The target is a DUF4143 domain-containing protein from Pseudomonadota.

Target sequence: MEVDFVLESTDRQLIGIEVKAAATVTHDDFRGLKKLQTLTGKRFVSGIVLHDGDQALPFGEGLWAVPFAML

Starting antibody Fv, numbered sequentially along each chain: VH: EVQLVQSGAEVKKPGESLKISCKGSGYTENVYFIGWVRQMPGKGLEWMGVILVVDSATRYSPSFQGQVTISADKSISTAYLQWSSLKASDTAMYYCARRDLKFTKGNLYLLKVVWGKGTTVTVSS VL: QSVLTQPPSASGTPGQRVTISCSGSSSKIIGYGVYWYQQLPGTAPKLFIYRNNQRASGVPDRFSGSKSGTSASLAISGLRSEDEADYYCAAINSSEGSKVFGTGTKVTVL

Plausible as they may be, all the structures and binding effects described here are computed, not measured.

Do heavy-chain p.Val54Arg and light-chain p.Tyr32Trp raise, lower or preserve predicted binding? They lower it sharply, so the starting antibody remains the working design. Val54 lies against target Phe5 and Leu7, and Tyr32 against target Asp54. The variant cannot be placed reliably. A charged arginine may suit that hydrophobic patch poorly, but either mutation could be responsible.

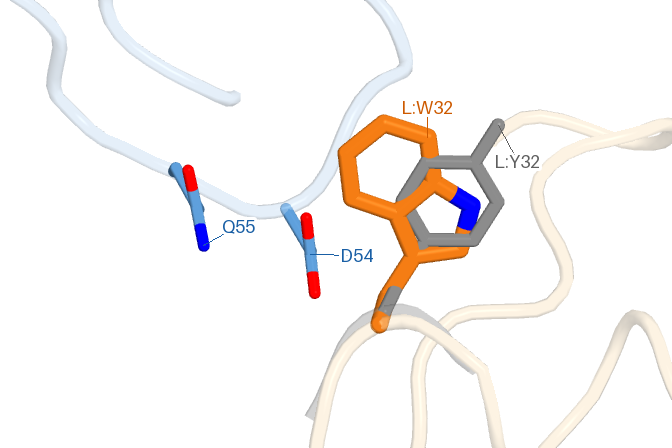
Light-chain p.Tyr32Trp, laid onto the earlier pose near target Asp54 and Gln55, with the old side chain gray, the new one orange and target residues blue. Here and below, any dashes link polar atoms that lie close in one sampled model; the text goes by what most predictions agree on, which may be fewer bonds.

What happens to predicted affinity with heavy-chain p.Asp55Leu plus light-chain p.Asn93Asp and p.Ser98Ala? It holds about steady, and none is kept. In CDR-H2, Leu55 retains the contact with target Phe5 and adds Ile17, which heavy-chain Leu52 loses, so the gain may be only an exchange. Light-chain position 93 gives up a faint contact with target Asp52, while 98 still grazes Ala69.

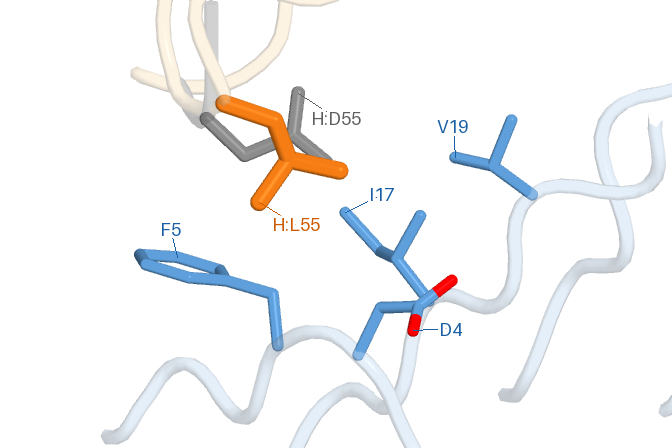
Heavy-chain p.Asp55Leu beside target Phe5, Ile17 and Val19.

Would heavy-chain p.Ala97Ile with light-chain p.Tyr35Lys count as affinity-maturing? No, predicted affinity stays essentially flat, and both are set aside. Ile97 presses against target Leu71, which alanine only brushed. Lys35 trades a faint contact with target Asp54 for a hydrogen bond to the Leu71 backbone. Heavy-chain Phe33 and Val50 also reach Leu71, yet these additions bring no clear benefit.

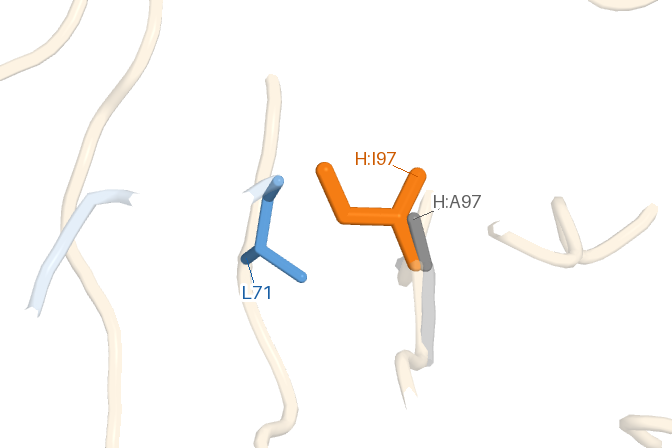
Heavy-chain p.Ala97Ile beside target Leu71.

After heavy-chain p.Arg59Asn and p.Thr104Asn, how does the binder compare with the working design? It is predicted to bind worse and is dropped. Arg59 forms a salt bridge with target Asp52 and rests on Phe68, whereas Thr104 has no stable contact. The variant's pose is uncertain, but losing the charge and reach of arginine is the likelier cause.

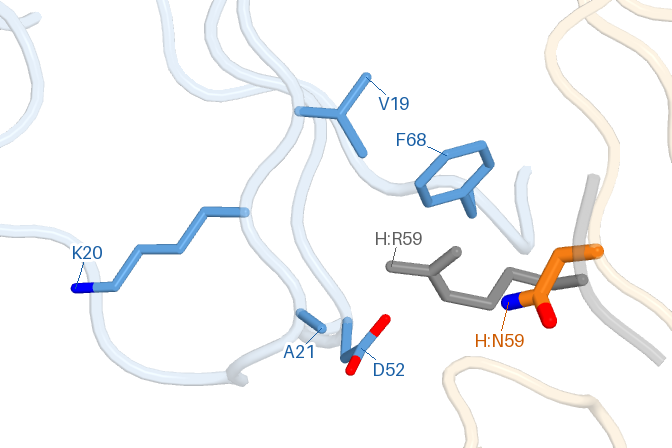
Heavy-chain p.Arg59Asn near target Asp52 and Phe68.

Is predicted binding raised, lowered or preserved by heavy-chain p.Leu108Tyr? It is lowered, and leucine stays. This CDR-H3 residue sits against target Trp64. With tyrosine no dependable pose emerges, suggesting that a larger, rigid ring with a polar tip fits poorly here.

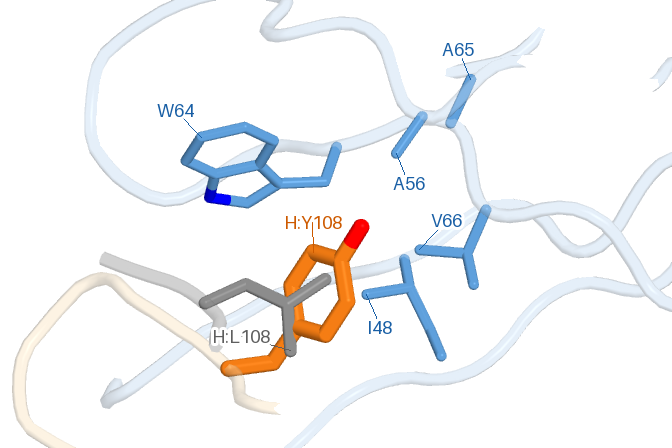
Heavy-chain p.Leu108Tyr near target Ile48, Trp64 and Val66.

How does predicted affinity respond to heavy-chain p.Ala57Leu with light-chain p.Tyr32Gln and p.Lys99Phe? It rises, and all three enter the working design. Heavy-chain position 57 switches from target Phe68 to Phe5, while Gln32 preserves the contact with Asp54. In CDR-L3, Phe99 gives up lysine's hydrogen bond to the Leu71 backbone but spreads across target Ala69, Met70 and Leu71, a nonpolar stretch that plausibly suits its ring.

Heavy-chain Arg99 now bonds to that backbone and Trp115 meets Leu71, although Leu52 leaves target Leu50. This step cannot apportion the credit.

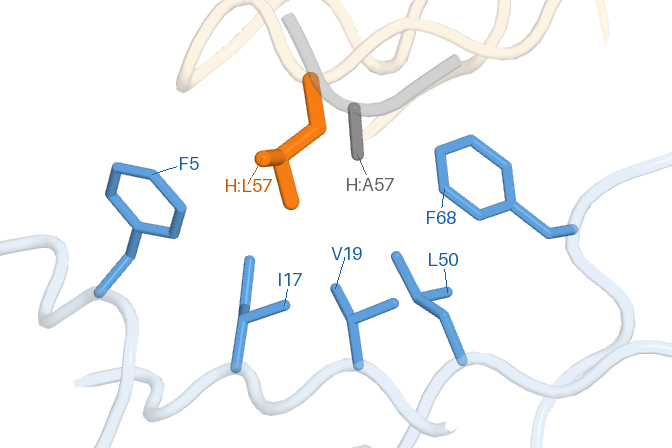
Heavy-chain p.Ala57Leu among target Phe5, Ile17, Val19, Leu50 and Phe68.

Are heavy-chain p.Thr58Ser, p.Arg59Asn and p.Phe103Tyr expected to mature affinity? No, they are predicted to erode it severely, and none is retained. Thr58 only skims target Phe68, but Arg59 supplies the salt bridge to Asp52, and Phe103 covers Ile15, Ser46 and Ile48. Without a trustworthy pose the cause is unclear, though both steps containing p.Arg59Asn fare poorly.

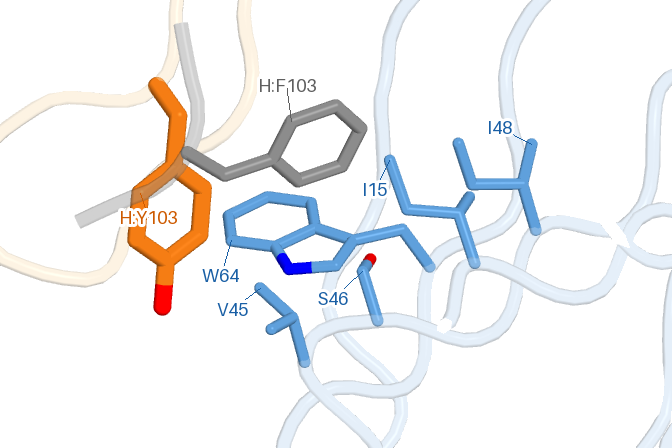
Heavy-chain p.Phe103Tyr near target Ile15, Ser46 and Ile48.

With heavy-chain p.Leu52Phe and light-chain p.Gln32Asn and p.Ser94Gly, how does the binder compare? Its predicted binding is weaker, so the working design stands. Phe52 keeps target Ile17 and adds Leu50 and Phe68, but the shorter Asn32 hardly reaches Asp54. Light-chain position 94 stays marginal beside target Ala23 and Asp52. The looser light-chain contact may cost more than the ring gains, or the ring may itself fit awkwardly.

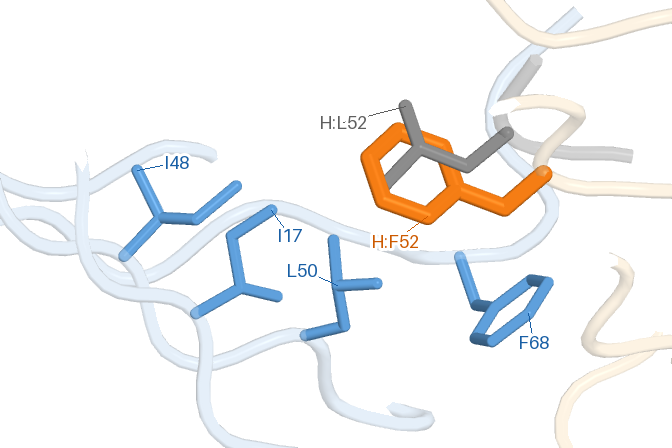
Heavy-chain p.Leu52Phe among target Ile17, Ile48, Leu50 and Phe68.

Do heavy-chain p.Leu57Ile and light-chain p.Gly33Ser strengthen, weaken or preserve predicted binding? They roughly preserve it and are not adopted. Ile57 exchanges target Phe5 for Val19 and Phe68, one nonpolar surface for another. Ser33 keeps the hydrogen bond to target Asp54, which uses the binder's backbone and needs no particular side chain. Heavy-chain Leu110 loses target Ala56.

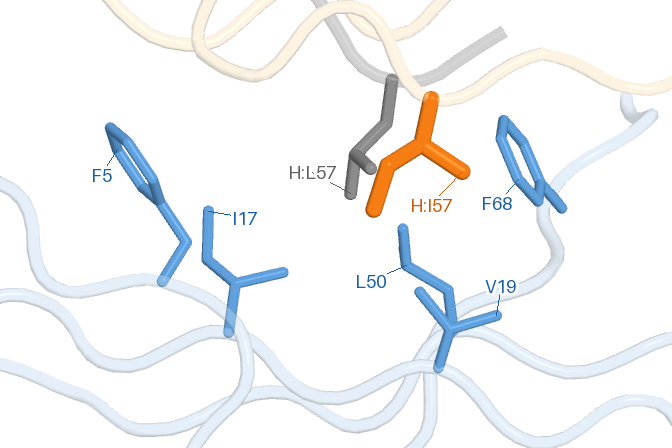
Heavy-chain p.Leu57Ile near target Phe5, Val19 and Phe68.

What change in predicted affinity follows heavy-chain p.Thr58Gly and light-chain p.Gly97Ile? It falls steeply, and both are discarded. Thr58 merely brushes target Phe68, as Gly97 does Asp52 and Ala69, and the variant has no reliable pose. Such light contacts do not explain the drop; adding or removing glycine may alter loop shape.

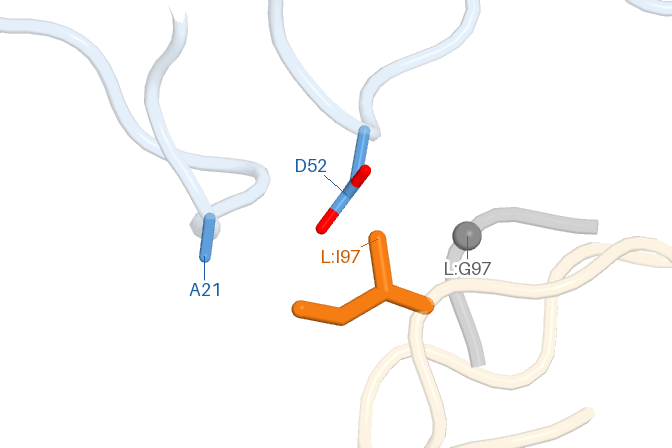
Light-chain p.Gly97Ile near target Ala21 and Asp52.

Would heavy-chain p.Phe103Val be an affinity-maturing mutation? Yes, it is predicted to mature affinity, and it joins the working design. Valine keeps target Ile15 but releases Ser46 and Ile48. Nearby, heavy-chain Leu108 gains target Ile48 and Val66, and Leu110 gains Pro67, although light-chain Gly33 loses its bond to Asp54. This mutation acts alone, and the smaller side chain seems to let the rest of CDR-H3 settle against the target.

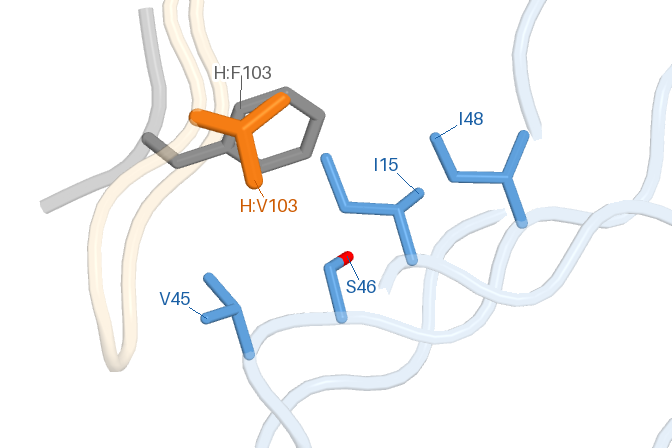
Heavy-chain p.Phe103Val beside target Ile15, Ser46 and Ile48.

Following heavy-chain p.Val31Leu and p.Lys102Tyr with light-chain p.Gln32Asn, where does the binder stand? It is predicted to bind worse than the working design and goes no further. Leu31 extends valine's faint contact with target Ile15 to Ile17 and Ile48, position 102 stays unengaged, and Asn32 still meets Asp54.

The losses lie elsewhere. Light-chain Tyr35 loses a hydrogen bond to target Asp54, heavy-chain Phe33 leaves Val66, and heavy-chain Leu110 trades Pro67 for Met70. No single mutation can be blamed.

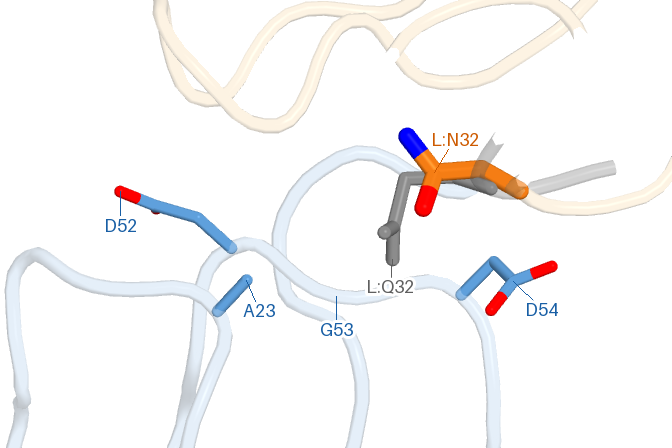
Light-chain p.Gln32Asn near target Asp52, Gly53 and Asp54.

Does predicted binding go up, go down or stay level with heavy-chain p.Lys102Tyr and p.Val103Leu? It goes far down, and neither is kept. Leu103 adds target Ser46 and Ile48 to Ile15, as phenylalanine did, while Tyr102 finds no lasting partner. Heavy-chain Phe33 loses target Val66, and Leu110 exchanges Ala56 and Pro67 for Met70. Bulk at 103 may unseat the loop, but the previous step shows similar shifts and shares Tyr102, which is therefore also suspect.

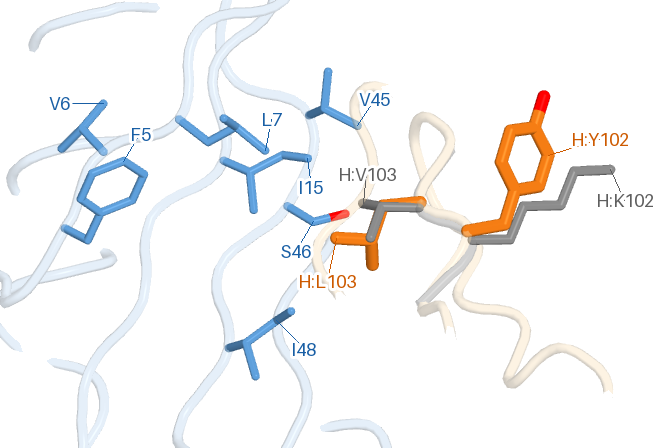
Heavy-chain p.Val103Leu and p.Lys102Tyr near target Leu7, Ile15, Ser46 and Ile48.

How does predicted affinity change with heavy-chain p.Val31Ile and p.Asp55Ile? It rises, and both pass into the working design. In CDR-H1, Ile31 rests on target Leu7, where valine only grazed Ile15. Asp55, by now just skimming target Ile17, becomes an isoleucine lying against Phe5. Heavy-chain Leu52 moves from target Ile17 to Leu50 and Leu57 gains Phe68, while heavy-chain Phe33 loses Val66 and light-chain Ile92 loses Asp54.

Covering these hydrophobic strands plausibly helps. Earlier steps with leucine at either position show no gain, however, so shape or the accompanying mutations probably matter too.

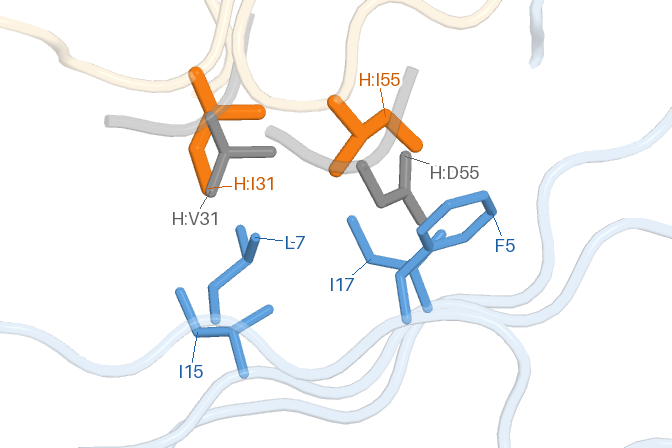
Heavy-chain p.Asp55Ile and p.Val31Ile near target Phe5, Leu7, Ile15 and Ile17.

Do heavy-chain p.Asn107Ser and light-chain p.Ile92Val qualify as affinity-maturing? No, predicted affinity is about level, and the working design is unchanged. Position 107 brushes target Trp64 either way. Val92 keeps target Met70 and swaps Asp52 and Gly53 for Asp54. Heavy-chain Trp47 gains a hydrogen bond to the Ala69 backbone as light-chain Gln32 loses Gly53, so these modest shifts may cancel.

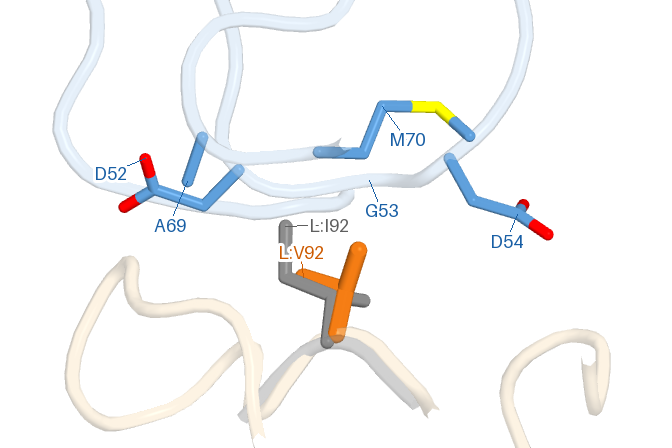
Light-chain p.Ile92Val near target Asp52, Gly53, Asp54 and Met70.

Given heavy-chain p.Leu101Thr and light-chain p.Phe99Trp, how does the binder measure up to the working design? It is expected to bind less well, and both are rejected. The smaller, polar Thr101 loses leucine's hold on target Val66. Trp99 keeps target Met70 and Leu71, adds Asp54 and Ala69, and hydrogen-bonds to the Ala69 backbone.

Heavy-chain Ile31 and Phe33 gain contacts, but heavy-chain Trp47 leaves target Leu71 and light-chain Gln32 leaves Gly53 and Asp54. Either the loss of Leu101 or crowding by tryptophan could explain the decline.

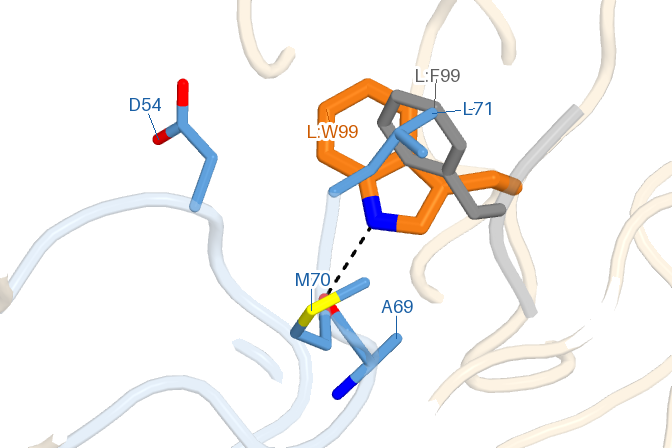
Light-chain p.Phe99Trp beside target Asp54, Ala69, Met70 and Leu71.

Do heavy-chain p.Leu52Ile and p.Arg59Gln with light-chain p.Ser94Ala raise, lower or preserve predicted binding? They lower it greatly and are not carried forward. Ile52 keeps target Leu50 and adds Phe68. Gln59 still lies on Phe68 but loses the salt bridge to Asp52, from which Ala94 also retreats.

Light-chain Gln32 and Gly33 gain hydrogen bonds to target Asp54 as Tyr35 loses one, and heavy-chain Leu110 leaves Pro67. The missing charge is the leading suspect, since every step that replaces Arg59 fares poorly, though none replaces it alone.

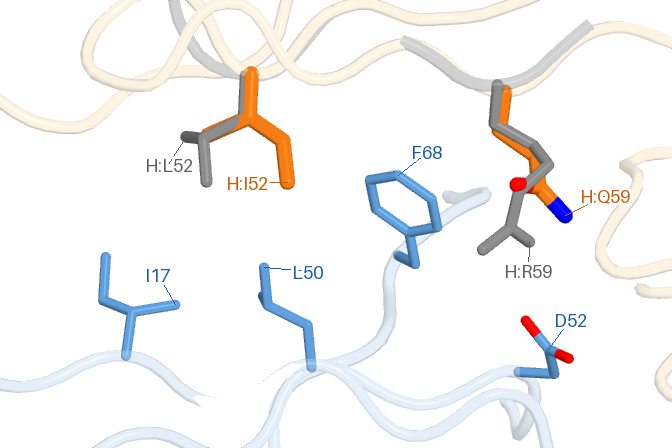
Heavy-chain p.Arg59Gln and p.Leu52Ile near target Leu50, Asp52 and Phe68.

The best design overall carries heavy-chain p.Val31Ile, p.Asp55Ile, p.Ala57Leu and p.Phe103Val, with light-chain p.Tyr32Gln and p.Lys99Phe. It is predicted to bind far better than the starting antibody, and its modelled interface is confident.

Final sequence: VH: EVQLVQSGAEVKKPGESLKISCKGSGYTENIYFIGWVRQMPGKGLEWMGVILVVISLTRYSPSFQGQVTISADKSISTAYLQWSSLKASDTAMYYCARRDLKVTKGNLYLLKVVWGKGTTVTVSS VL: QSVLTQPPSASGTPGQRVTISCSGSSSKIIGQGVYWYQQLPGTAPKLFIYRNNQRASGVPDRFSGSKSGTSASLAISGLRSEDEADYYCAAINSSEGSFVFGTGTKVTVL

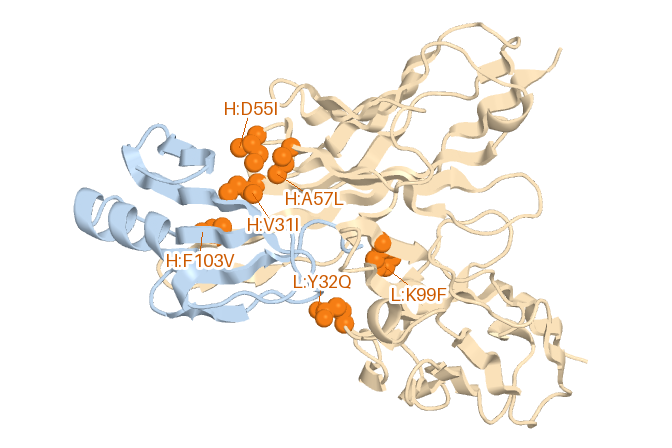
The whole final complex, with the target pale blue, the binder pale orange and side chains that differ from the start as orange spheres.

For this target, the predictions favor aliphatic heavy-chain side chains over the hydrophobic strands: Ile31 and Val54 on target Leu7, Ile55 on Phe5, Leu52 on Leu50, and Leu101 and Leu108 around Ile48, Trp64 and Val66. A compact valine at heavy-chain 103, facing target Ile15, is the only gain traced to one mutation.

They also favor a nonpolar enclosure for the target's last residues. Heavy-chain Phe33, Val50 and Leu57 meet Phe68, while light-chain Phe99 and the framework aromatics surround Leu71, whose backbone bonds to heavy-chain Arg99 and light-chain Tyr37. The acidic loop appears to want polar partners with reach: heavy-chain Arg59 for target Asp52, and light-chain Gln32 and Tyr35 for Asp54.

The predictions argue against tyrosine at heavy-chain 108. Less certainly, because these mutations come in combinations, they disfavor replacing heavy-chain Arg59, Thr58 or Leu52, enlarging heavy-chain Val103, placing tyrosine at heavy-chain 102, and shortening light-chain Gln32. Extra contacts at one position are a poor guide unless the neighboring residues keep theirs.